# Fitting an antibody to a mixed polar and nonpolar site

A surface that mixes opposite charges with exposed hydrophobic side chains poses a chemical problem: a binder must cover the nonpolar parts without leaving polar groups stripped of water and unpaired. The target here, a serine protease inhibitor from Lentinula edodes, presented such a surface to an antibody Fv. All structures and binding effects were computed rather than measured, and may be mistaken.

Target sequence: SLETGRYLIHNGNNIVSRNLAEDRSLNPKRIVLLEPTDKIQLTWIIEKSGDEYILNNRGAPTAHIEDHVFALLIHQEGATKWSIEAVPRHGRNAYIIKGSDGKGWVAPDKAGEQIIYRTLIVGPSEPPTFPLNQVFQIIKLE

Starting Fv: VH: QVQLVQSGAEVKKPGASVKVSCKAFGYTFGYFEMHWVRQAPGQGLEWVGWIPGLSDLTNYAQKFQGRVTMTRDTSISTAYMELSRLRSDDTAVYYCARNKPSVEGWAIWGQGTMVTVSS VL: DIQMTQSPSSVSASVGDRVTIACRASESIGSFLNWYQQRPGKAPQLLIYAASTLHSGVPSRFSGSGSGTDFTLTINSLQPEDFATYYCQQGLEPPPTFGGGTKLEIK

The two are predicted to dock like this:
């Protein structure tokens, strides 16, 4: 179980964050994969709320909108409470990030593209394994 | 399947007001801004303003400030633009438009509403 | 407000020609530039966003380029259905603003 605190979120070698370049509107902001950057690490504030979590990036909580993950600049009461499940067969800090109805975060094929929200695939083994594009490293910062 | 459907054409006299509606179908209304744009006959596109989906933090082009009001009714997935103290140079087609998720440009436009202001 | 200047205001070309349309922003807008096509009597339709990304379903003969202040829409091998007016629009800074449009006429 994750504590409330500051974290990095990765998929493979790519950073999960709001995009470095964003327009100045109040529209929801995309959560994307970014190639590693050695100068700016956009950290997450994860807030534990019962058995669920609110994932904040640059002060904005996240939500699924249709089939993608966004950060909400306004209407923040609509933020998704995420279920975050450890999957230790995929590594010490490996997790699945889930919403409802079997859907969750799926990394896109290419850096620069947005995190997808769709039905998760579960491998047949016991305990189960997952495709790597559904597995996220969530790493606590001291 | 995803579309914006606007109210019908209006003929108004100078000094009157007009209220144009824009109803969303096949779409989760509320999270993204709804933009309003007008186009006078034979002219280009002119932004009028926008309203966020679930708040009252509207923003209007300076030339319309004080004459335009944008509202919405989320229970029927409908946005409204009301323009008051109409003048003949307000004659135009008025469009509503918005983004799709993850598409920066305005991928979804209403069909347009012709507003004619004449004495 | 960021002013968008579009040129030419009209162009006449033949099927098969290559056409370019320029758009200039009064200050840097990065790559937050959209292109729309408007056929007579119809609402505008998104062609390109983020300066160079083709919207779904747009034919590959359309391309966009540029960043900062200078942008170009290119139509390679013009087709009869490309007769329309084209608008650029900056999406970086509210209020969003449009270029004056370019009317493309097929000879």
């Amino acid at each position: 179980s994750l504590e409330t605190g500051r974290y990095l979120i990765h998929n493979g070698n790519n950073i999960v964050s709001r995009n470095l370049a964003e327009d100045r509107s109040l529209n929801p902001k995309r959560i994307v994969l970014l190639e590693p950057t050695d100068k700016i690490q956009l950290t997450w504030i994860i807030e534990k709320s019962g058995d669920e979590y609110i994932l904040n990036n640059r002060g904005a909580p996240t939500a699924h909108i249709e089939d993608h993950v966004f950060a909400l600049l306004i209407h923040q009461e609509g933020a998704t409470k995420w279920s975050i499940e450890a999957v230790p067969r995929h590594g010490r800090n490996a997790y699945i990030i889930k919403g409802s109805d079997g859907k969750g975060w799926v990394a896109p094929d290419k850096a620069g593209e947005q995190i997808i929200y769709r039905t998760l695939i579960v491998g047949p083994s016991e305990p189960p394994t997952f495709p790597l594009n559904q597995v996220f490293q969530i790493i606590k910062l001291e | 399947q995803v579309q914006l459907v606007q109210s019908g054409a209006e003929v108004k006299k100078p000094g009157a007001s007009v209220k144009v509606s824009c109803k969303a179908f096949g779409y989760t209304f509320g999270y993204f801004e709804m933009h309003w744009v007008r186009q006078a006959p034979g002219q280009g596109l002119e932004w009028v303003g926008w309203i966020p989906g679930l708040s009252d933090l509207t923003n209007y082009a300076q030339k319309f400030q004080g004459r335009v009001t944008m509202t919405r009714d989320t229970s029927i997935s409908t946005a409204y633009m009301e323009l008051s103290r109409l003048r003949s140079d307000d004659t135009a087609v008025y469009y509503c438009a918005r983004n799709k998720p993850s598409v920066e440009g305005w991928a979804i436009w209403g069909q347009g509403t012709m507003v004619t202001v004449s004495s | 407000d960021i002013q968008m200047t579009q040129s030419p205001s009209s162009v006449s070309a033949s099927v098969g020609d290559r056409v370019t349309i320029a758009c200039r922003a009064s200050e840097s807008i990065g790559s937050f530039l959209n292109w729309y096509q408007q056929r007579p009597g119809k609402a505008p339709q998104l062609l390109i966003y983020a300066a160079s990304t083709l919207h779904s379903g747009v034919p590959s003969r359309f391309s966009g380029s540029g960043s900062g202040t200078d942008f170009t829409l290119t139509i390679n091998s013009l087709q009869p259905e490309d007769f329309a007016t084209y608008y650029c629009q900056q999406g970086l800074e509210p209020p969003p603003t449009f270029g004056g449009g370019t009317k493309l006429e097929i000879k």

The prefixes H: and L: mark the binder's heavy and light chains, each numbered sequentially, and unprefixed residues belong to the target. Each variant was built on, and compared with, the working design, the best one so far.

## The CDR-H3 loop and its neighbours

The variant H:p.Lys100Ser + L:p.Ile29Val came out slightly behind the starting design in the prediction. Neither position held a lasting contact with the target before or after mutation. Elsewhere, H:Thr28 gained packing and a backbone hydrogen bond with Glu66, so the contacts did not explain the small setback.

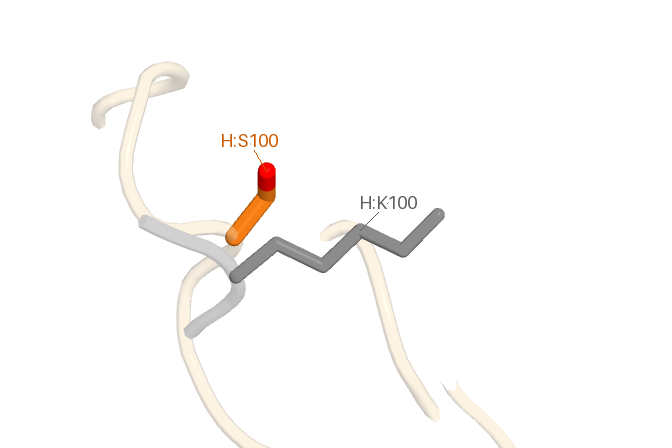
Close-up of H:p.Lys100Ser, with the old side chain gray and the new one orange; target residues, blue in other close-ups, are too distant to appear. In every panel, a dashed line is a polar contact in that particular model; some don't hold up in repeat predictions, and the text doesn't count them.

With H:p.Gly30Thr + H:p.Glu104Asp, the prediction was about level, and neither mutation was kept. H:Thr30 made a backbone hydrogen bond to His75, which the glycine had lacked. H:Glu104 had only grazed Arg30, whereas the shorter aspartate formed a salt bridge with it but also sat near Asp23. Repulsion between the acids may have offset the attraction.

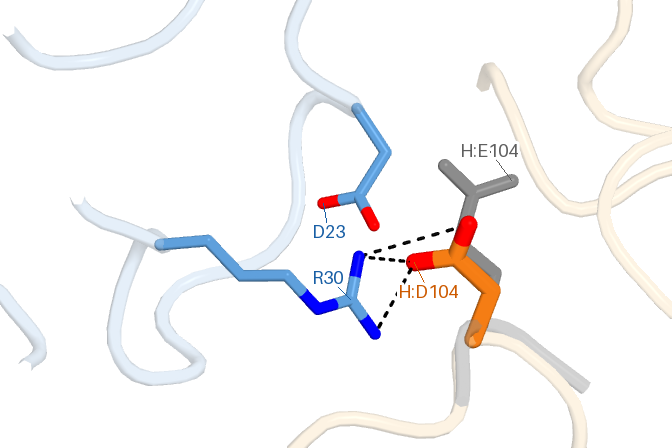
H:p.Glu104Asp beside target Asp23 and Arg30.

H:p.Glu33Ala + H:p.Leu54Gln fell behind in the prediction. In CDR-H1, alanine preserved the backbone hydrogen bond to Asn27 but lost the glutamate's packing against it. In CDR-H2, glutamine met His75 just as leucine had. Reduced cover over Asn27 was a plausible cost, although the mutations were not tested separately.

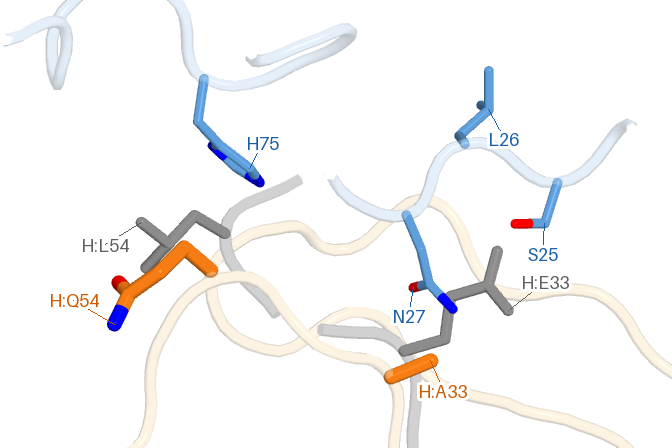
H:p.Glu33Ala + H:p.Leu54Gln with target Ser25, Leu26, Asn27 and His75.

The prediction also put H:p.Gly30His + H:p.Asn99Asp behind. Histidine, like glycine, found no stable partner, while H:Asp99 turned a marginal contact with Asn27 into a hydrogen bond. However, the binder shifted, H:Phe32 left Pro28 and Phe70, and H:Glu33 lost its backbone bond to Asn27. New packing on Glu66, Leu72 and Ile74 apparently did not compensate.

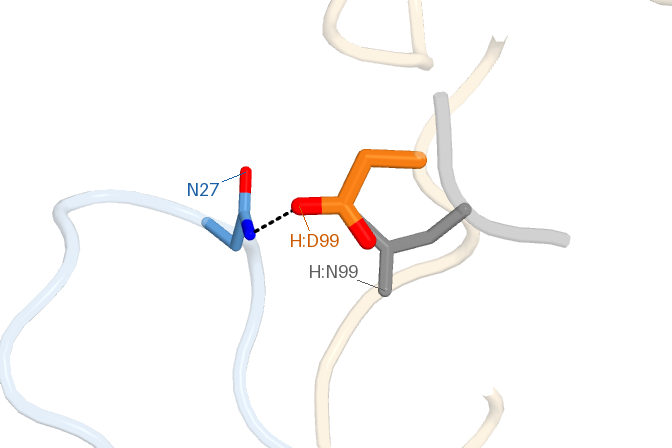
H:p.Asn99Asp next to target Asn27.

## The aromatic residues of CDR-H1 and CDR-L1

H:p.Tyr31Phe + L:p.Phe32Arg came out far behind in the prediction. Originally, H:Tyr31 lay against Ile65 and Leu72, and L:Phe32 covered Ala21, Glu22 and Asp23. The variant could not be placed reliably on the target, so its contacts were unknown. Arginine might seem suited to that acidic stretch, but a flexible, strongly hydrated side chain may have been a poor substitute for a flat ring.

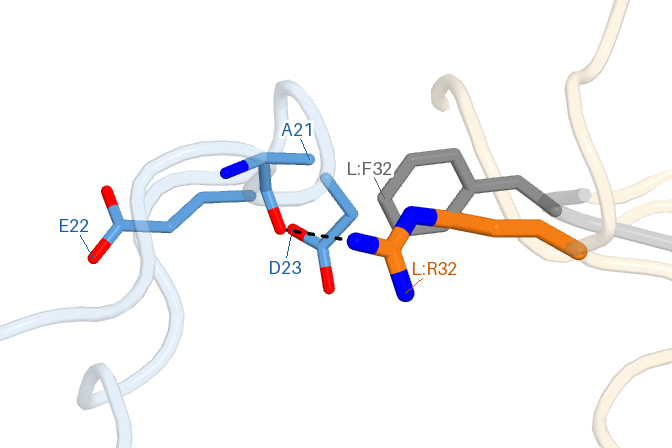
L:p.Phe32Arg with target Ala21, Glu22 and Asp23.

The pair H:p.Tyr31Phe + H:p.Glu33Asn finished behind the working design. H:Phe31 retained the tyrosine's partners and added Pro28 and His75, while H:Asn33 exchanged packing on Asn27 for further hydrogen bonding. H:Leu54 and H:Ser55 lost their backbone bonds to His75. Since H:Phe31 also appeared in this milder setback, the light-chain arginine became the likelier cause of the preceding large one.

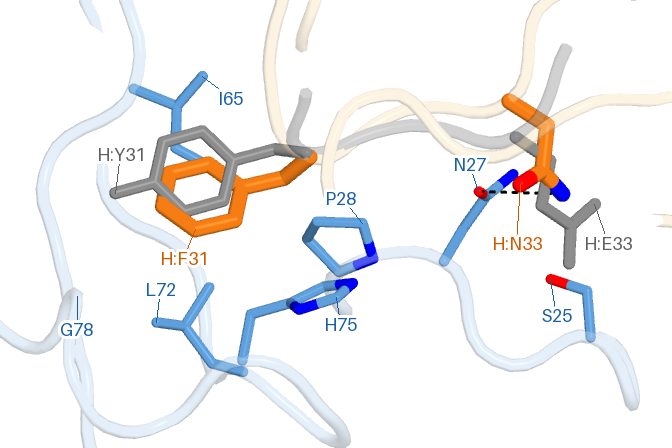
H:p.Tyr31Phe + H:p.Glu33Asn among target residues including Asn27, Pro28, Ile65, Leu72 and His75.

H:p.Tyr31Leu + L:p.Gly91Ile came out roughly even and was not retained. The smaller leucine held on to Ile65 but no longer reached Leu72, and L:Ile91 only brushed Asp23, as glycine had. H:Phe29 and H:Trp50 gained packing, while L:Leu92 lost its packing on Arg24. An aromatic ring at H:31 thus appeared dispensable.

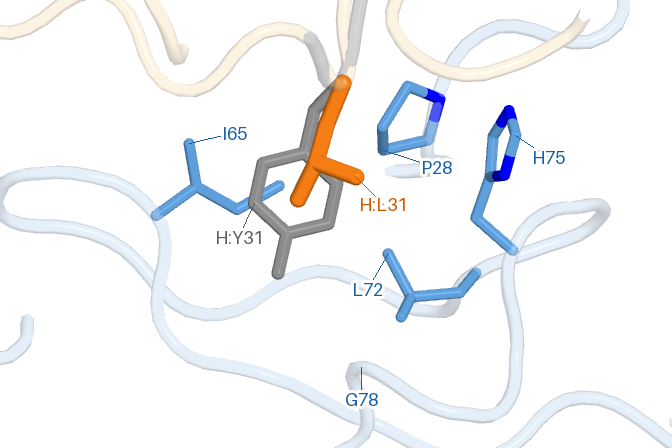
H:p.Tyr31Leu near target Pro28, Ile65, Leu72 and His75.

## The base of CDR-H3 and the face of CDR-H2

H:p.Leu57Ile + H:p.Asn99Lys came out ahead in the prediction and became the working design. At H:57, a faint contact with Leu26 disappeared. At H:99, where asparagine had scarcely reached Asn27, the longer, positive lysine formed a salt bridge with Asp23. That pairing may have outweighed the loss of backbone bonds from H:Glu33 to Asn27 and from H:Ser55 to His75, though its effect was not isolated.

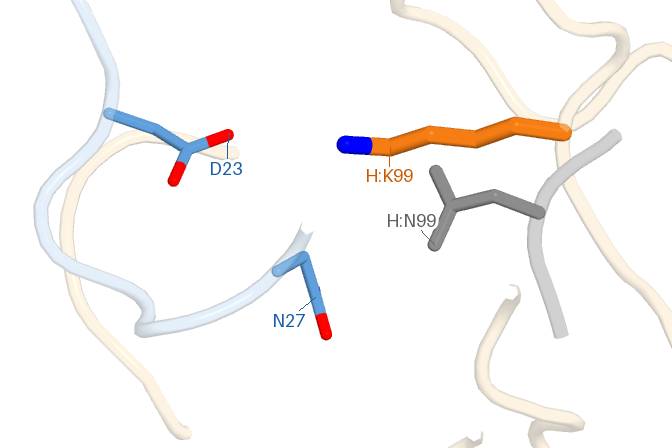
H:p.Asn99Lys with target Asp23 and Asn27.

Against this new working design, H:p.Thr28Ser + H:p.Lys99Asn fell behind. Serine made a backbone hydrogen bond to Glu66, which threonine had only skimmed. The restored asparagine gave up the bridge to Asp23 for glancing contacts with Asn27 and Arg30, and H:Glu104 lost a salt bridge to Arg30. This was consistent with lysine having helped in that setting.

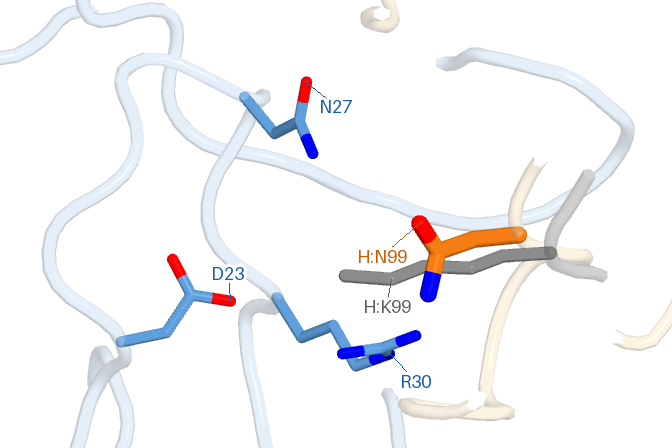
H:p.Lys99Asn with target Asp23, Asn27 and Arg30.

The prediction placed H:p.Tyr31Leu + H:p.Pro52Ile ahead, and both mutations were carried forward. Leucine rested on Ile65, as tyrosine had. Proline at H:52 had made no lasting contact, but isoleucine reached Leu26 and Ile74, a natural match for a branched hydrocarbon. The binder also shifted, and H:Phe32 settled against Asn27 and Pro28. Given the earlier level result with H:Leu31, the isoleucine or the combination probably mattered more than leucine alone.

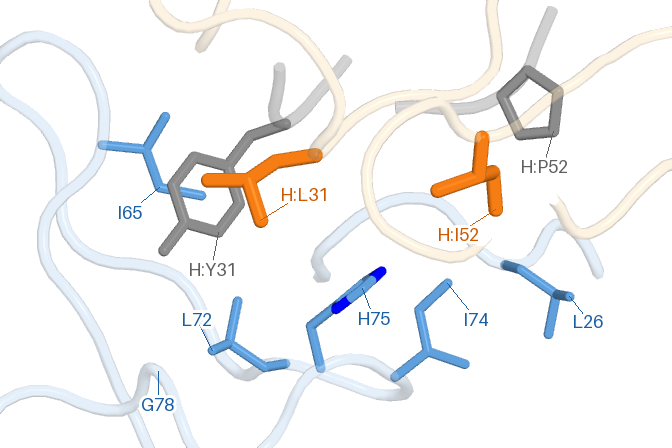
H:p.Tyr31Leu + H:p.Pro52Ile facing target residues including Leu26, Ile65 and Ile74.

H:p.Lys100Arg + H:p.Trp106Phe ended up behind in the prediction. Arginine formed a salt bridge with Glu66 where lysine had been unengaged, and neither aromatic residue at H:106 held the target. Meanwhile, H:Phe32 lost Phe70 and H:Ile52 lost Leu26. The new charge pair may have been worth less than this hydrophobic packing, or the tryptophan may have supported the loop from within.

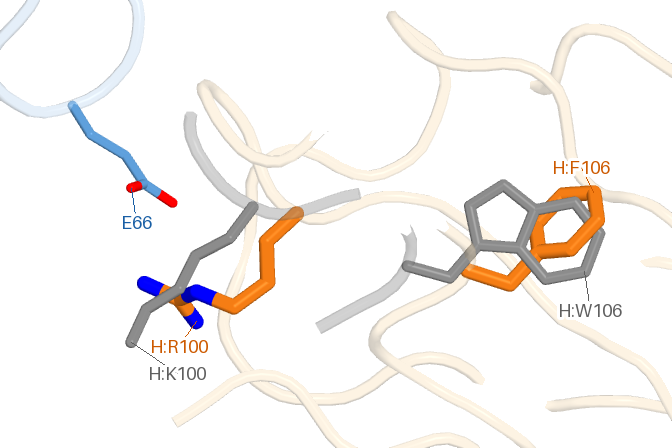
H:p.Lys100Arg beside target Glu66.

With H:p.Lys99Val + L:p.Gly30Ser, the variant came out ahead and took over as the working design. Valine surrendered the salt bridge to Asp23 and only grazed Asn27, while L:30 had no persistent target contact as either residue. H:Tyr27 also lost its packing on Glu66, and H:Ser55 its hold on His75. The contacts did not explain the gain, but the lysine's bridge was evidently not essential.

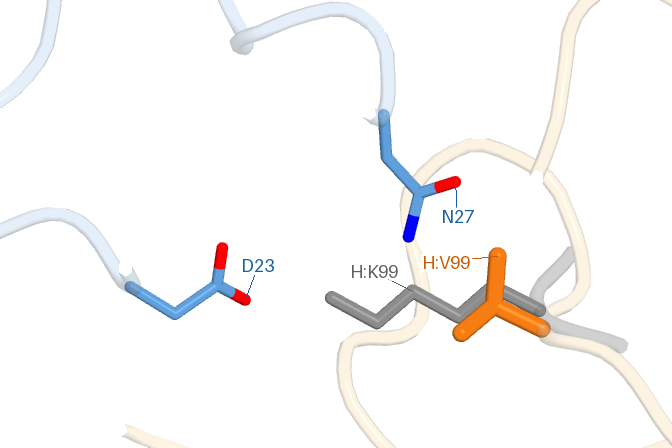
H:p.Lys99Val near target Asp23 and Asn27.

H:p.Leu31Tyr + H:p.Ile52Ala dropped behind in the prediction. Tyrosine lay on Ile65 and Leu72, in place of leucine's Ile65 and His75. Alanine lost Leu26 and hardly reached Ile74 or His75, suggesting that it was too short to fill the isoleucine's place. Farther away, H:Ser102 lost its hydrogen bonds to His68 and Gln114.

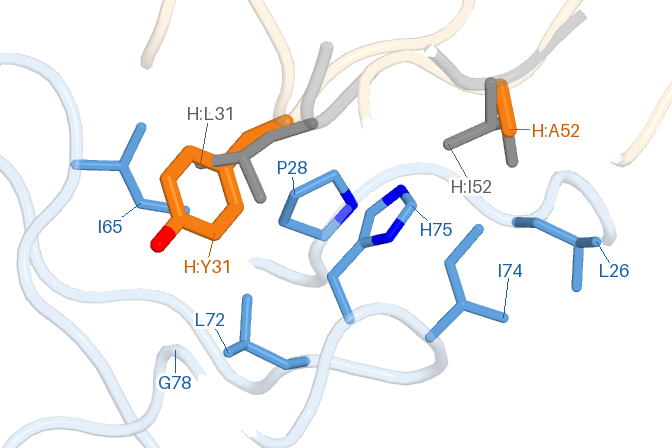
H:p.Leu31Tyr + H:p.Ile52Ala with target Leu26, Ile65, Leu72, Ile74 and His75.

For H:p.Leu31Tyr + H:p.Ile52Pro, the predicted result was far behind the working design. Tyrosine again traded His75 for Leu72, and proline left Leu26 while retaining only a trace of contact with Ile74. Renewed backbone bonds from H:Leu54 and H:Ser55 to His75 did not rescue it. This variant differed from the previous one only at H:52, so proline appeared less suitable than alanine, perhaps because it constrained the backbone as well as packing poorly.

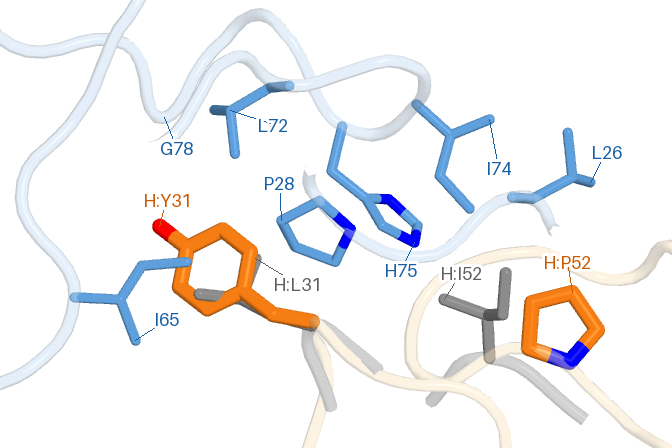
H:p.Leu31Tyr + H:p.Ile52Pro with target Leu26, Ile65, Leu72, Ile74 and His75.

## Around target Phe70, Arg24 and His75

H:p.Pro101Tyr + L:p.Leu92Tyr ran about level in the prediction and was not adopted. L:Tyr92 preserved the leucine's main-chain hydrogen bond with Arg24, added further hydrogen bonding to it, and lay against both Asp23 and Arg24. H:Tyr101 kept the proline's contact with Glu66 but lost Phe70, and neighbouring H:Ser102 lost its bond to His68. A gain on one chain may have cancelled a loss on the other.

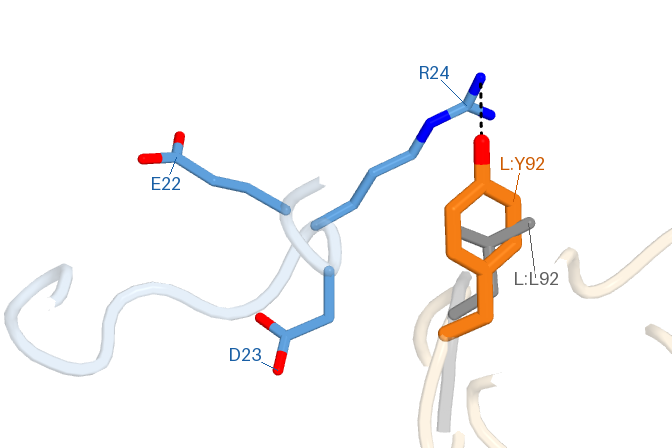
L:p.Leu92Tyr alongside target Glu22, Asp23 and Arg24.

H:p.Leu54Asn + H:p.Val99Asn came out about even, leaving the working design unchanged. H:Asn54 maintained the packing on His75 and added a backbone hydrogen bond, as did H:Ser55 beside it. H:Asn99 bonded to Asn27, which valine had merely brushed, but H:Ser102 lost its bond to His68. Interface hydrogen bonds replace bonds to water, which may explain why the additions brought no clear benefit.

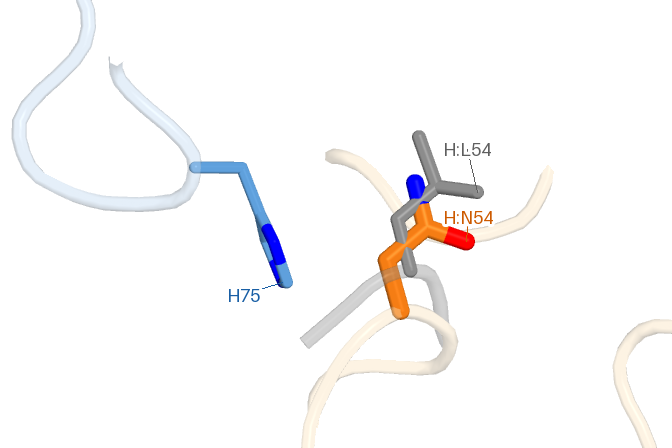
H:p.Leu54Asn against target His75.

## The whole interface

The best design overall carried H:p.Tyr31Leu + H:p.Pro52Ile + H:p.Leu57Ile + H:p.Asn99Val + L:p.Gly30Ser. It came out far ahead of the start in the prediction, with a confidently modelled interface.

Final Fv: VH: QVQLVQSGAEVKKPGASVKVSCKAFGYTFGLFEMHWVRQAPGQGLEWVGWIIGLSDITNYAQKFQGRVTMTRDTSISTAYMELSRLRSDDTAVYYCARVKPSVEGWAIWGQGTMVTVSS VL: DIQMTQSPSSVSASVGDRVTIACRASESISSFLNWYQQRPGKAPQLLIYAASTLHSGVPSRFSGSGSGTDFTLTINSLQPEDFATYYCQQGLEPPPTFGGGTKLEIK

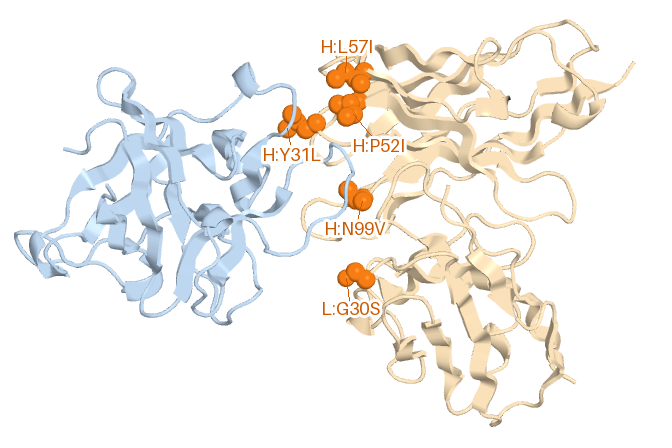
The final complex, with the target pale blue, the binder pale orange and the side chains that differ from the start as orange spheres.

On the heavy chain, the predictions favored nonpolar cover for the target's hydrophobic residues. Branched H:Ile52 spanned Leu26 and Ile74, flanked by H:Trp50 and H:Ile57, and was favored together with H:Leu31 on Ile65 and His75. The ring of H:Phe32, never itself mutated, covered Asn27, Pro28, Ile65 and Phe70, while H:Pro101 lay on Glu66 and Phe70.

Around this packing, the favored design kept polar partners: H:Glu33 along Ser25 to Asn27, the small H:Ser102 at His68 and Gln114, and acidic H:Glu104 opposite Arg30. The light chain supplied aromatic L:Phe32 over Ala21 to Asp23, and held Arg24 through the backbone of L:Leu92, the charge of L:Glu93 and the ring of L:Pro94. Position H:99 followed no simple rule, since lysine and valine each appeared in an improvement and asparagine later drew level in another pairing.

The predictions disfavored proline or alanine at H:52 alongside H:Tyr31. Variants that shortened H:Glu33, placed an acid at H:99 or put arginine at L:32 also fell behind, although each carried a second mutation. Above all, the predictions did not reward extra salt bridges or hydrogen bonds that came with lost packing on Leu26 or Phe70.